The target was a stress-response A/B barrel domain-containing protein from Mycena, and the site was a mostly helical surface with a few loop residues. The binder was a nanobody, numbered here sequentially rather than by an antibody scheme. All structures and binding outcomes were computed, not measured.

Target sequence: MSLHTDAVRAIGIFKARREFTPEEINASAPQVIEHIRKIPIIQSNITKYEVSYKAERLGKTLASELGLNDTVYTTVIVIEGPSHEKIREALTHPDYLAVIKGSLEHATDLEHFHFFSAEFTTVI

Starting nanobody: QVQLQESGGGSVQAGGSLRLSCVASGSISDILYVDWYRQAPGKQRELVAGILGEALKKYGDFVKGRFTISRDNAKNTVYLQMDSLKPEDTAVYYCAALIVSSEEGARYYWGHGTQVTVSS

Folding the sequences together gives this model.
């Protein structure tokens, strides 16, 4: 048996700058999301663009139950497209970079921002 | 075709105040962020303040609480309130904005600048 690709995704994780309250972030986040939606290369190349929202803490985390450290990261971006090349074309496009670099410079510390891409196999 | 128009510059004594305005010719809802920069003769252009969306504001280190950026959607305007002005604040002040549309994508626009002069 070999693994098979059901989805191709890019994953970003980060946390907001500590000087911002949740209220401030929530006031600006919809505008960032709406501007991302309008970018032509995103519309043409990306099939799903998801941003985590209202992260909740349950008493005990899975990391804690496994004897691992909890994460400092609060936000996940999941971007799905038909291929790595289509995703890469979108995420390196000047229009996307202008929106995302400006937004990150206002909203996050770049030291706490990571991106990677992967292929996914659906298990269930 | 989008244009940014600064106003509110002028001359003021040290310790005084000015309010700069930046008006965009399109809908302000198309503006993702607005930055104010300044440039004094012989110096590099430096960030003064920026606002992302409605509420996420940033300031250059030299501001030290003296300036406030704000956005008034009803007037299609971003303001820079400058208080406790010092002679070293003398510069040309520029607004710049990222505007995103379905037709043109993301475009970064600069105003032509407004002079601020602070005398001791």
């Amino acid at each position: 048996m070999s693994l098979h690709t059901d989805a191709v995704r890019a994953i970003g994780i980060f946390k907001a700058r500590r000087e911002f309250t949740p209220e401030e972030i929530n006031a600006s986040a919809p505008q960032v999301i709406e501007h991302i939606r309008k970018i032509p290369i995103i519309q043409s190349n990306i099939t799903k663009y998801e941003v985590s929202y209202k992260a909740e803490r349950l008493g005990k985390t899975l990391a804690s139950e496994l004897g691992l450290n909890d994460t400092v990261y609060t936000t996940v971006i999941v971007i799905e497209g038909p291929s790595h090349e289509k995703i890469r074309e979108a995420l390196t496009h000047p229009d996307y970079l202008a929106v995302i670099k400006g937004s990150l410079e206002h909203a996050t510390d770049l030291e706490h921002f990571h991106f990677f891409s992967a292929e996914f196999t659906t298990v269930i | 075709q989008v244009q940014l128009q600064e106003s509110g510059g002028g001359s003021v004594q040290a310790g005084g105040s000015l309010r700069l305005s930046c008006v965009a010719s399109g809908s302000i809802s198309d503006i993702l962020y607005v930055d104010w920069y300044r440039q004094a003769p012989g110096k590099q252009r430096e960030l003064v303040a920026g606002i992302l969306g409605e509420a996420l504001k940033k300031y250059g280190d030299f501001v030290k609480g003296r300036f406030t950026i704000s956005r008034d959607n009803a007037k299609n305007t971003v303001y820079l309130q400058m208080d406790s002005l010092k002679p070293e604040d003398t510069a040309v002040y520029y607004c710049a904005a990222l505007i995103v549309s379905s037709e043109e994508g993301a475009r970064y626009y600069w105003g032509h600048g407004t002079q601020v002069t602070v005398s001791s």

At the start, the nanobody's CDR1 lay against target V32, H35, K38 and V99 and reached H106. CDR2 covered target F20, E24, S28, Q31 and H106, while CDR3 met target H35, K38, D95, A98 and V99. Each design was made by mutating the best nanobody so far, called the reference, and was compared with it.

The L32→R + E54→I form was predicted to perform far worse than the reference. Binder L32 had packed against target V32, H35 and V99, and binder E54 had hydrogen-bonded to target S28 and Q31. No reliable pose emerged. A charge between two valines and the loss of a polar side chain were both plausible costs.

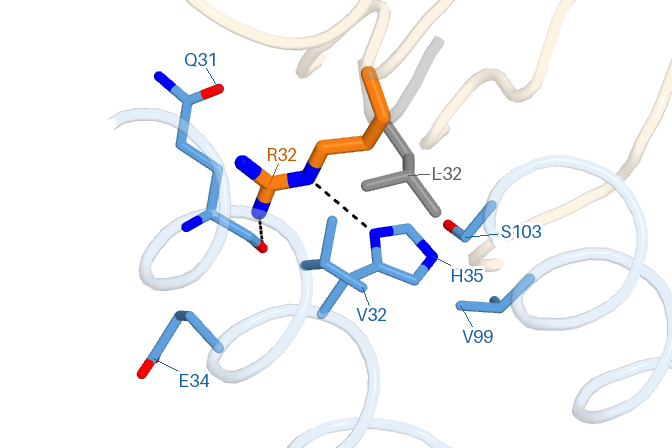
L32→R near target V32, H35 and V99, with the old side chain gray, the new one orange and target residues blue. Here and below, any dashes link polar atoms that lie close in one sampled model; the text follows the consensus of the predictions, so the two can differ.

Adding I31→V + L32→P + G53→E + G105→Y was expected to make binding far weaker. The design could not be placed with confidence. Of the replaced residues, only L32 had made substantial contact, and proline may have both removed that packing and distorted CDR1, though replacing two glycines could also have strained the loops.

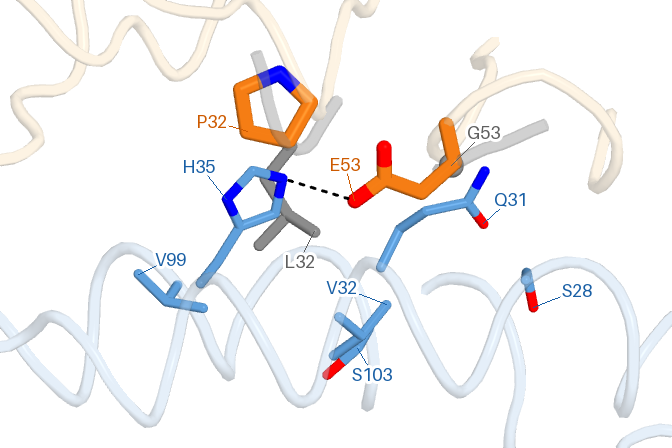
L32→P + G53→E, with target S28, Q31, V32, H35 and V99.

L32→I + D35→F + A55→D + L98→Y gave a far worse predicted binder, with no trustworthy pose. Phenylalanine could not keep binder D35's hydrogen bond to target H106, aspartate would have sat near the like-charged target E24, and tyrosine may have crowded target A98 and V99. These effects could not be separated.

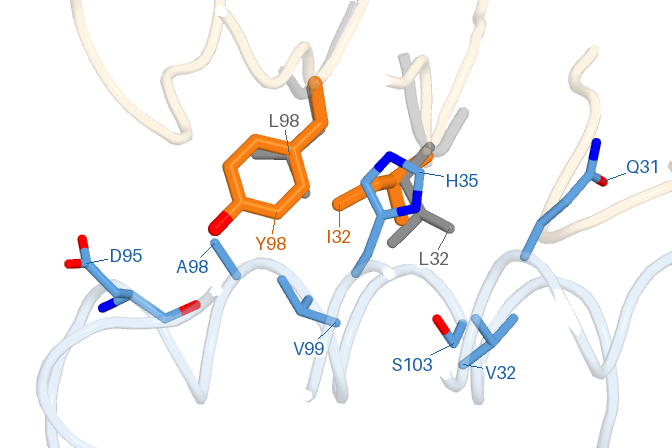
L98→Y + L32→I laid onto the reference pose, with target V32, H35, D95, A98 and V99.

The modelled effect of I31→F + G53→F + A55→G + A106→V was weaker binding. Binder F53 gained packing against target Q31, V32 and H35, and binder V106 reached target I39 and V99. However, backbone hydrogen bonds disappeared at binder positions 29, 30, 52, 55 and 106, although F31 gained one to target H35. The added bulk may have unseated the loops.

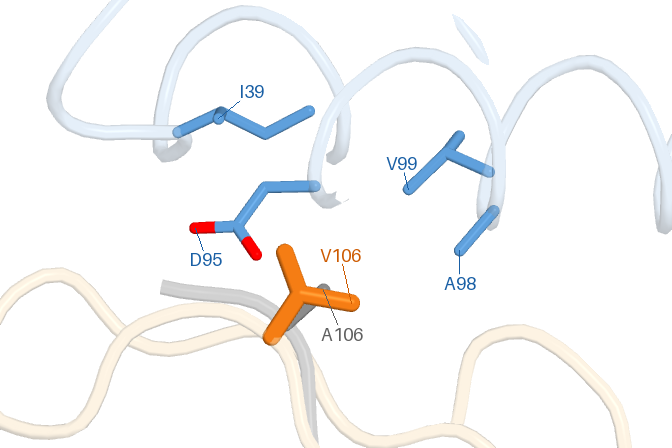
A106→V, with target I39, D95, A98 and V99.

Introduced into the starting design, still the reference, Y33→F + A55→G + L56→I + K58→R produced a predicted gain in binding and became the new reference. Binder F33 gave up tyrosine's hydrogen bond to the backbone of target A98 but stayed against G102 and H106. Binder G55 kept the backbone bond to target S28, binder I56 exchanged target I25 for H106, and binder R58 extended its packing to target E105. CDR2 seemed better seated, with a new backbone bond from its E54 to target A27, although E54 lost some other contacts. No single mutation could take the credit.

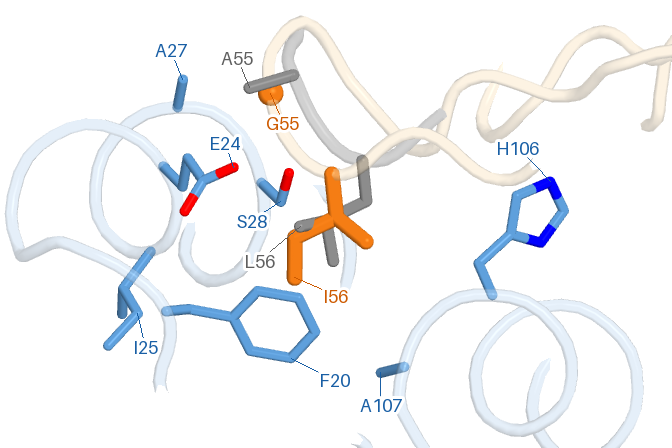
L56→I + A55→G, with target F20, E24, I25, S28, H106 and A107.

L32→I + K57→Y + S102→R + A106→M seemed to hurt predicted binding badly. Binder I32 retained target H35 but not V32 or V99, and binder M106 lost alanine's backbone bond to target D95. Target K38 also lost its salt bridge to binder D30 and its backbone bond to binder V100. New contacts at target Q31 and H35 apparently did not compensate.

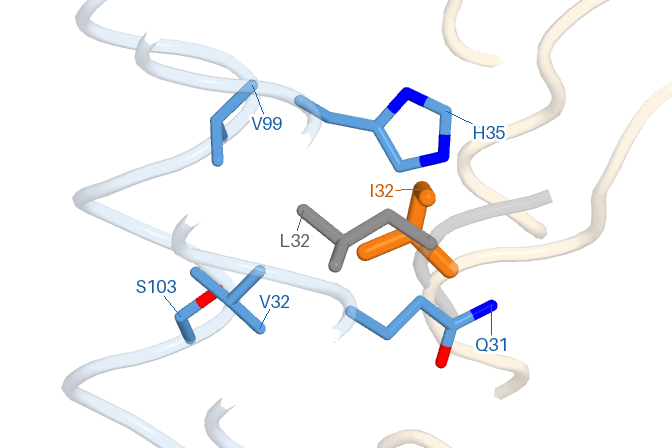
L32→I, with target Q31, V32, H35, V99 and S103.

The G55→D + I99→L + S102→T + E103→T form was computed to perform far worse than the reference, and its pose was unresolved. The replaced CDR3 residues had made little or no contact. Suspicion therefore fell on binder position 55, where aspartate could have repelled target E24 and disturbed the backbone bond to target S28.

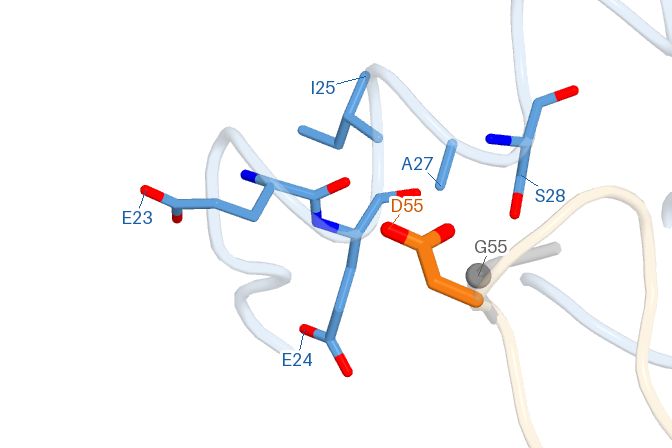
G55→D laid onto the reference pose, with target E23, E24, A27 and S28.

Adding D30→I + L32→I + F33→W + S101→L was expected to leave binding about the same, and the reference was kept. The salt bridge and backbone bond to target K38 disappeared, and binder I32 again packed only against target H35. Binder W33 added target S103 to its contacts, which may have offset the losses, but the contacts did not fully explain the tie.

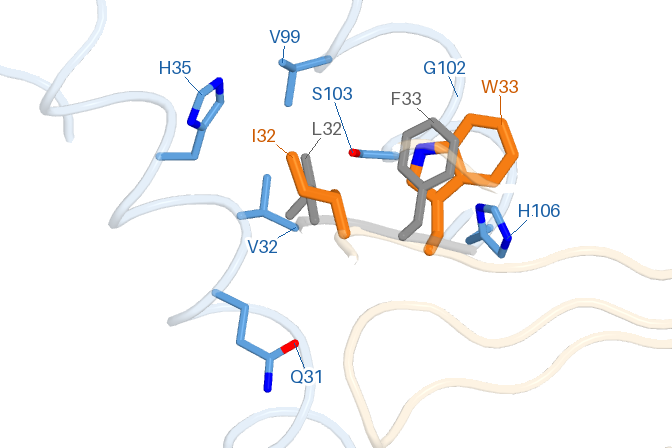
F33→W + L32→I, with target V32, H35, V99, G102, S103 and H106.

L32→M + V100→T made a far worse binder by prediction, and no dependable pose was found. Both original side chains had rested against target H35. Methionine is more flexible than leucine and threonine more polar than valine, so even these modest changes may have loosened that patch.

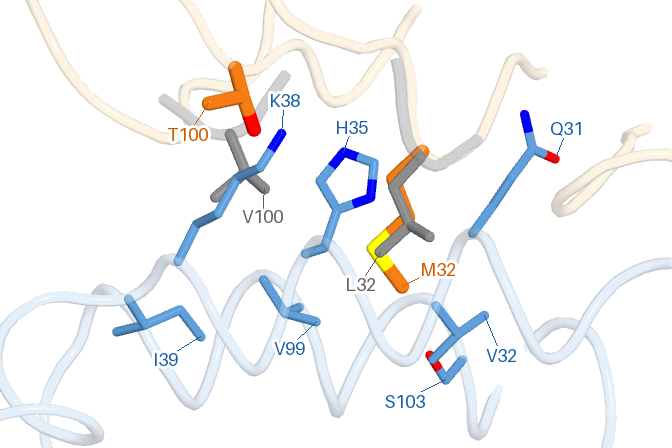
L32→M + V100→T, with target V32, H35, K38, I39 and V99.

The predicted effect of I51→T + L52→T was that binding got weaker. Binder I51 had only grazed the target, but L52 had spanned target S28, V32, S103 and H106, of which threonine kept just S28. The pose shifted, and binder L32 lost target V32 and V99. Despite a new salt bridge from binder R45 to target E105, the smaller, polar residue at 52 seemed a poor anchor.

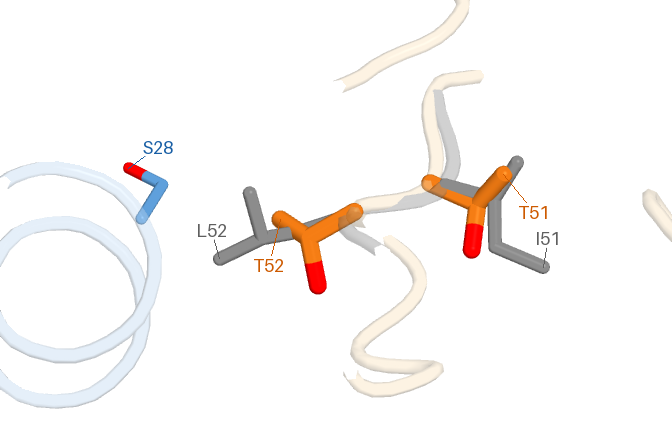
L52→T + I51→T, with the old binder laid onto the new pose beside target S28.

Introduced into the reference, D35→S + G50→I + I51→T + G55→A produced a large loss in computed binding. The placement was too uncertain to read new contacts. Serine may have been too short to keep binder D35's hydrogen bond to target H106, and isoleucine at binder position 50 may have crowded that same histidine.

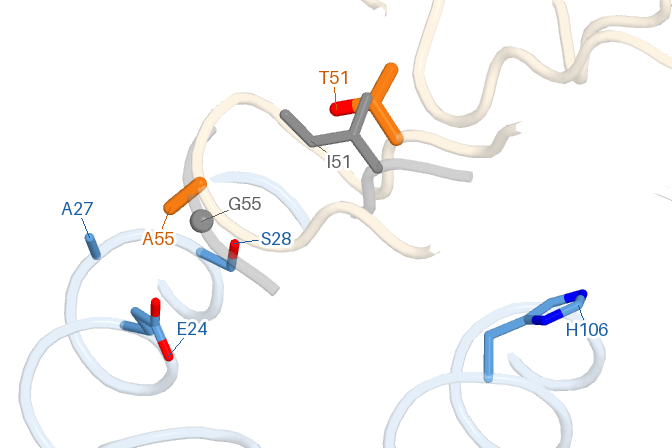
G55→A + I51→T, with target E24, A27, S28 and H106.

S29→I + I51→T + R58→K + S102→L appeared to hurt modelled binding severely, leaving no credible pose. Binder R58 had packed against target E105 and H106, whereas the other replaced residues made only glancing contact. Losing arginine was a possible cause, but lysine had supported a pose in the starting design, so the contacts did not explain the size of the drop.

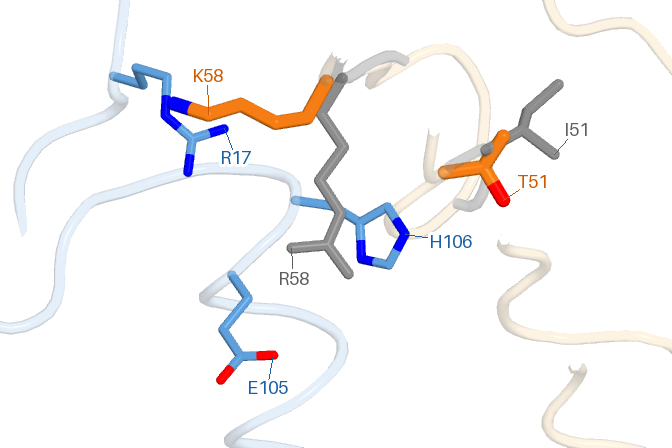
R58→K + I51→T laid onto the reference pose, with target R17, E105 and H106.

Against the target, the S29→Y + L32→V form was predicted to perform worse than the reference. Binder Y29 packed against target H35 and hydrogen-bonded to K38, but that lysine lost its bonds to binder D30 and V100. The shorter valine no longer reached target V32 or V99, suggesting that gains at the rim did not repay these losses.

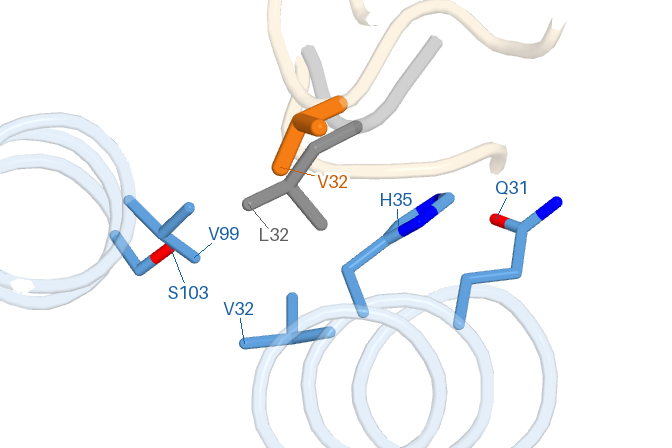
L32→V, with target Q31, V32, H35, V99 and S103.

Adding F33→L + I51→E was expected to weaken binding greatly. Binder L33 kept target H106 but lost G102, where the absence of a side chain leaves a surface suited to a flat ring. Binder R58 left target E105 and lay near the like-charged target R17. Binder E51 hardly met the target, so any harm from it was probably indirect, perhaps through the shape of CDR2.

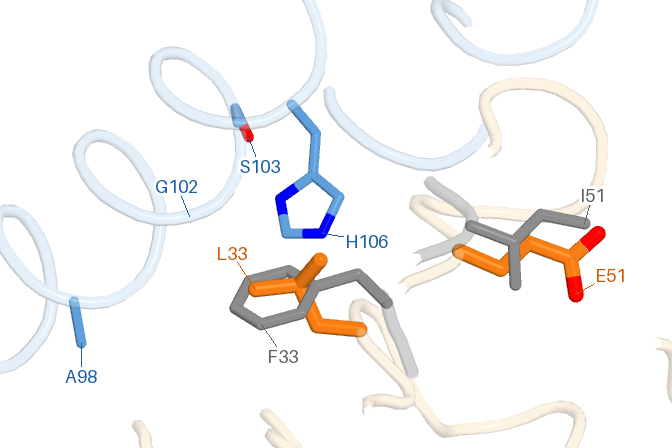
F33→L + I51→E, with target A98, G102, S103 and H106.

I99→F + S101→T gave a better predicted binder, which became the reference. Binder position 99 made no lasting target contact before or after, and binder T101 only brushed target K38 and P40, much as serine had brushed K38. The contacts did not explain the gain, and a steadier CDR3 was only a conjecture.

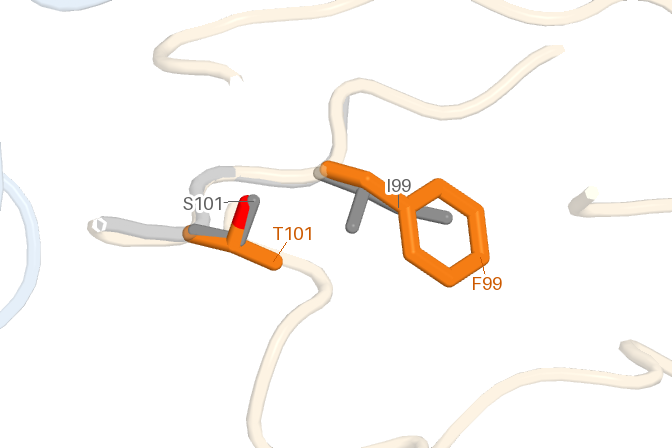
S101→T + I99→F, with no target residue close enough to be drawn.

The computed effect of I56→L + E104→S was weaker binding. Binder E104 had made only marginal contact with target D95. Leucine at 56 regained target I25 but lost H106, and the backbone bonds from binder positions 54, 55 and 56 to target A27 and S28 disappeared. This suggested that isoleucine's branching helped seat CDR2, although the mutation was not tested alone.

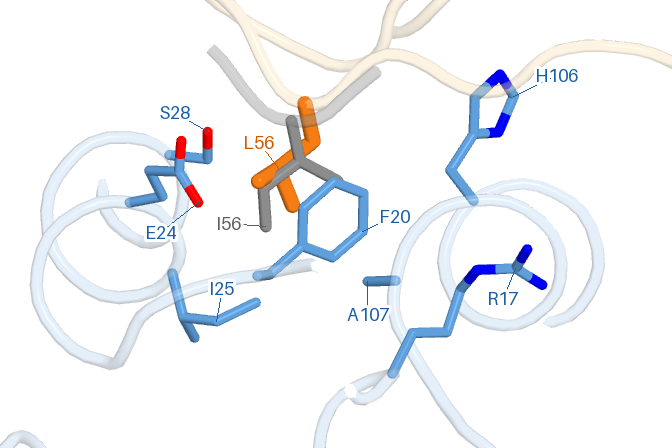
I56→L, with target F20, E24, I25, S28, H106 and A107.

Introduced into the reference, F33→W + L52→F produced a large predicted loss in binding. Binder W33 gained target V99, but binder F52 and G55 lost their backbone bonds to target S28, and binder I56 left target E24 and A107. Since tryptophan had appeared earlier without net harm, the likelier problem was F52, or the two enlarged side chains together, displacing CDR2.

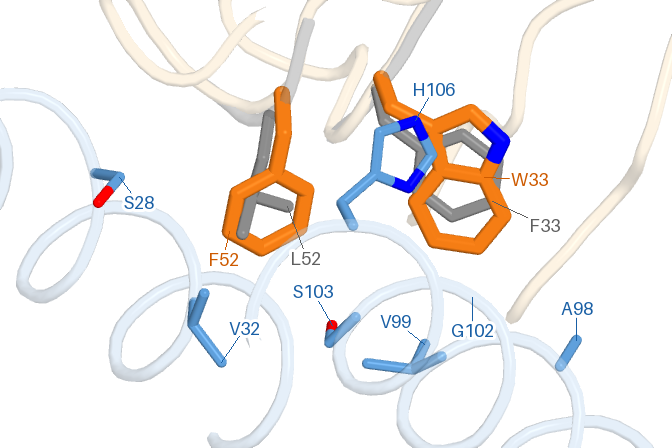
L52→F + F33→W, with target S28, V32, V99, G102, S103 and H106.

The best design overall carried Y33→F + A55→G + L56→I + K58→R + I99→F + S101→T. It was predicted to bind far better than the starting nanobody, with moderate confidence in the modelled interface.

Final nanobody: QVQLQESGGGSVQAGGSLRLSCVASGSISDILFVDWYRQAPGKQRELVAGILGEGIKRYGDFVKGRFTISRDNAKNTVYLQMDSLKPEDTAVYYCAALFVTSEEGARYYWGHGTQVTVSS

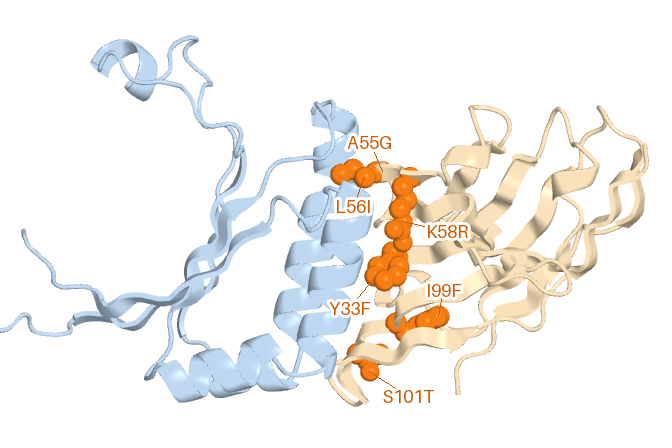
The whole final complex, with the target pale blue, the binder pale orange and side chains that differ from the start as orange spheres.

The predictions favored closely fitted hydrophobic side chains surrounded by backbone hydrogen bonds. In CDR2, that meant leucine at 52 bridging target S28, V32, S103 and H106, glycine at 55 beside target S28, isoleucine at 56 against target F20, E24, H106 and A107, and arginine at 58 along target E105 and H106. In CDR1, they favored leucine at 32 to reach target V32, H35 and V99, an aromatic ring at 33 over target G102, and aspartates at 30 and 35 for target K38 and H106, respectively. In CDR3, binder L98 covered target A98 and V99, and binder V100 and A106 held backbone bonds to target K38 and D95. Binder F99 and T101 were favored as a pair, for reasons that remained unclear.

The predictions disfavored designs with a smaller polar or larger aromatic residue at binder position 52, aspartate at 55, replacements for I51 or D35, or extra bulk that cost backbone bonds. No design replacing binder L32 improved on its reference, although one with isoleucine tied even without the bonds to target K38. Because every design combined mutations, these preferences were inferences from groups of changes, and together they favored preserving the seating of the loops over simply adding contact.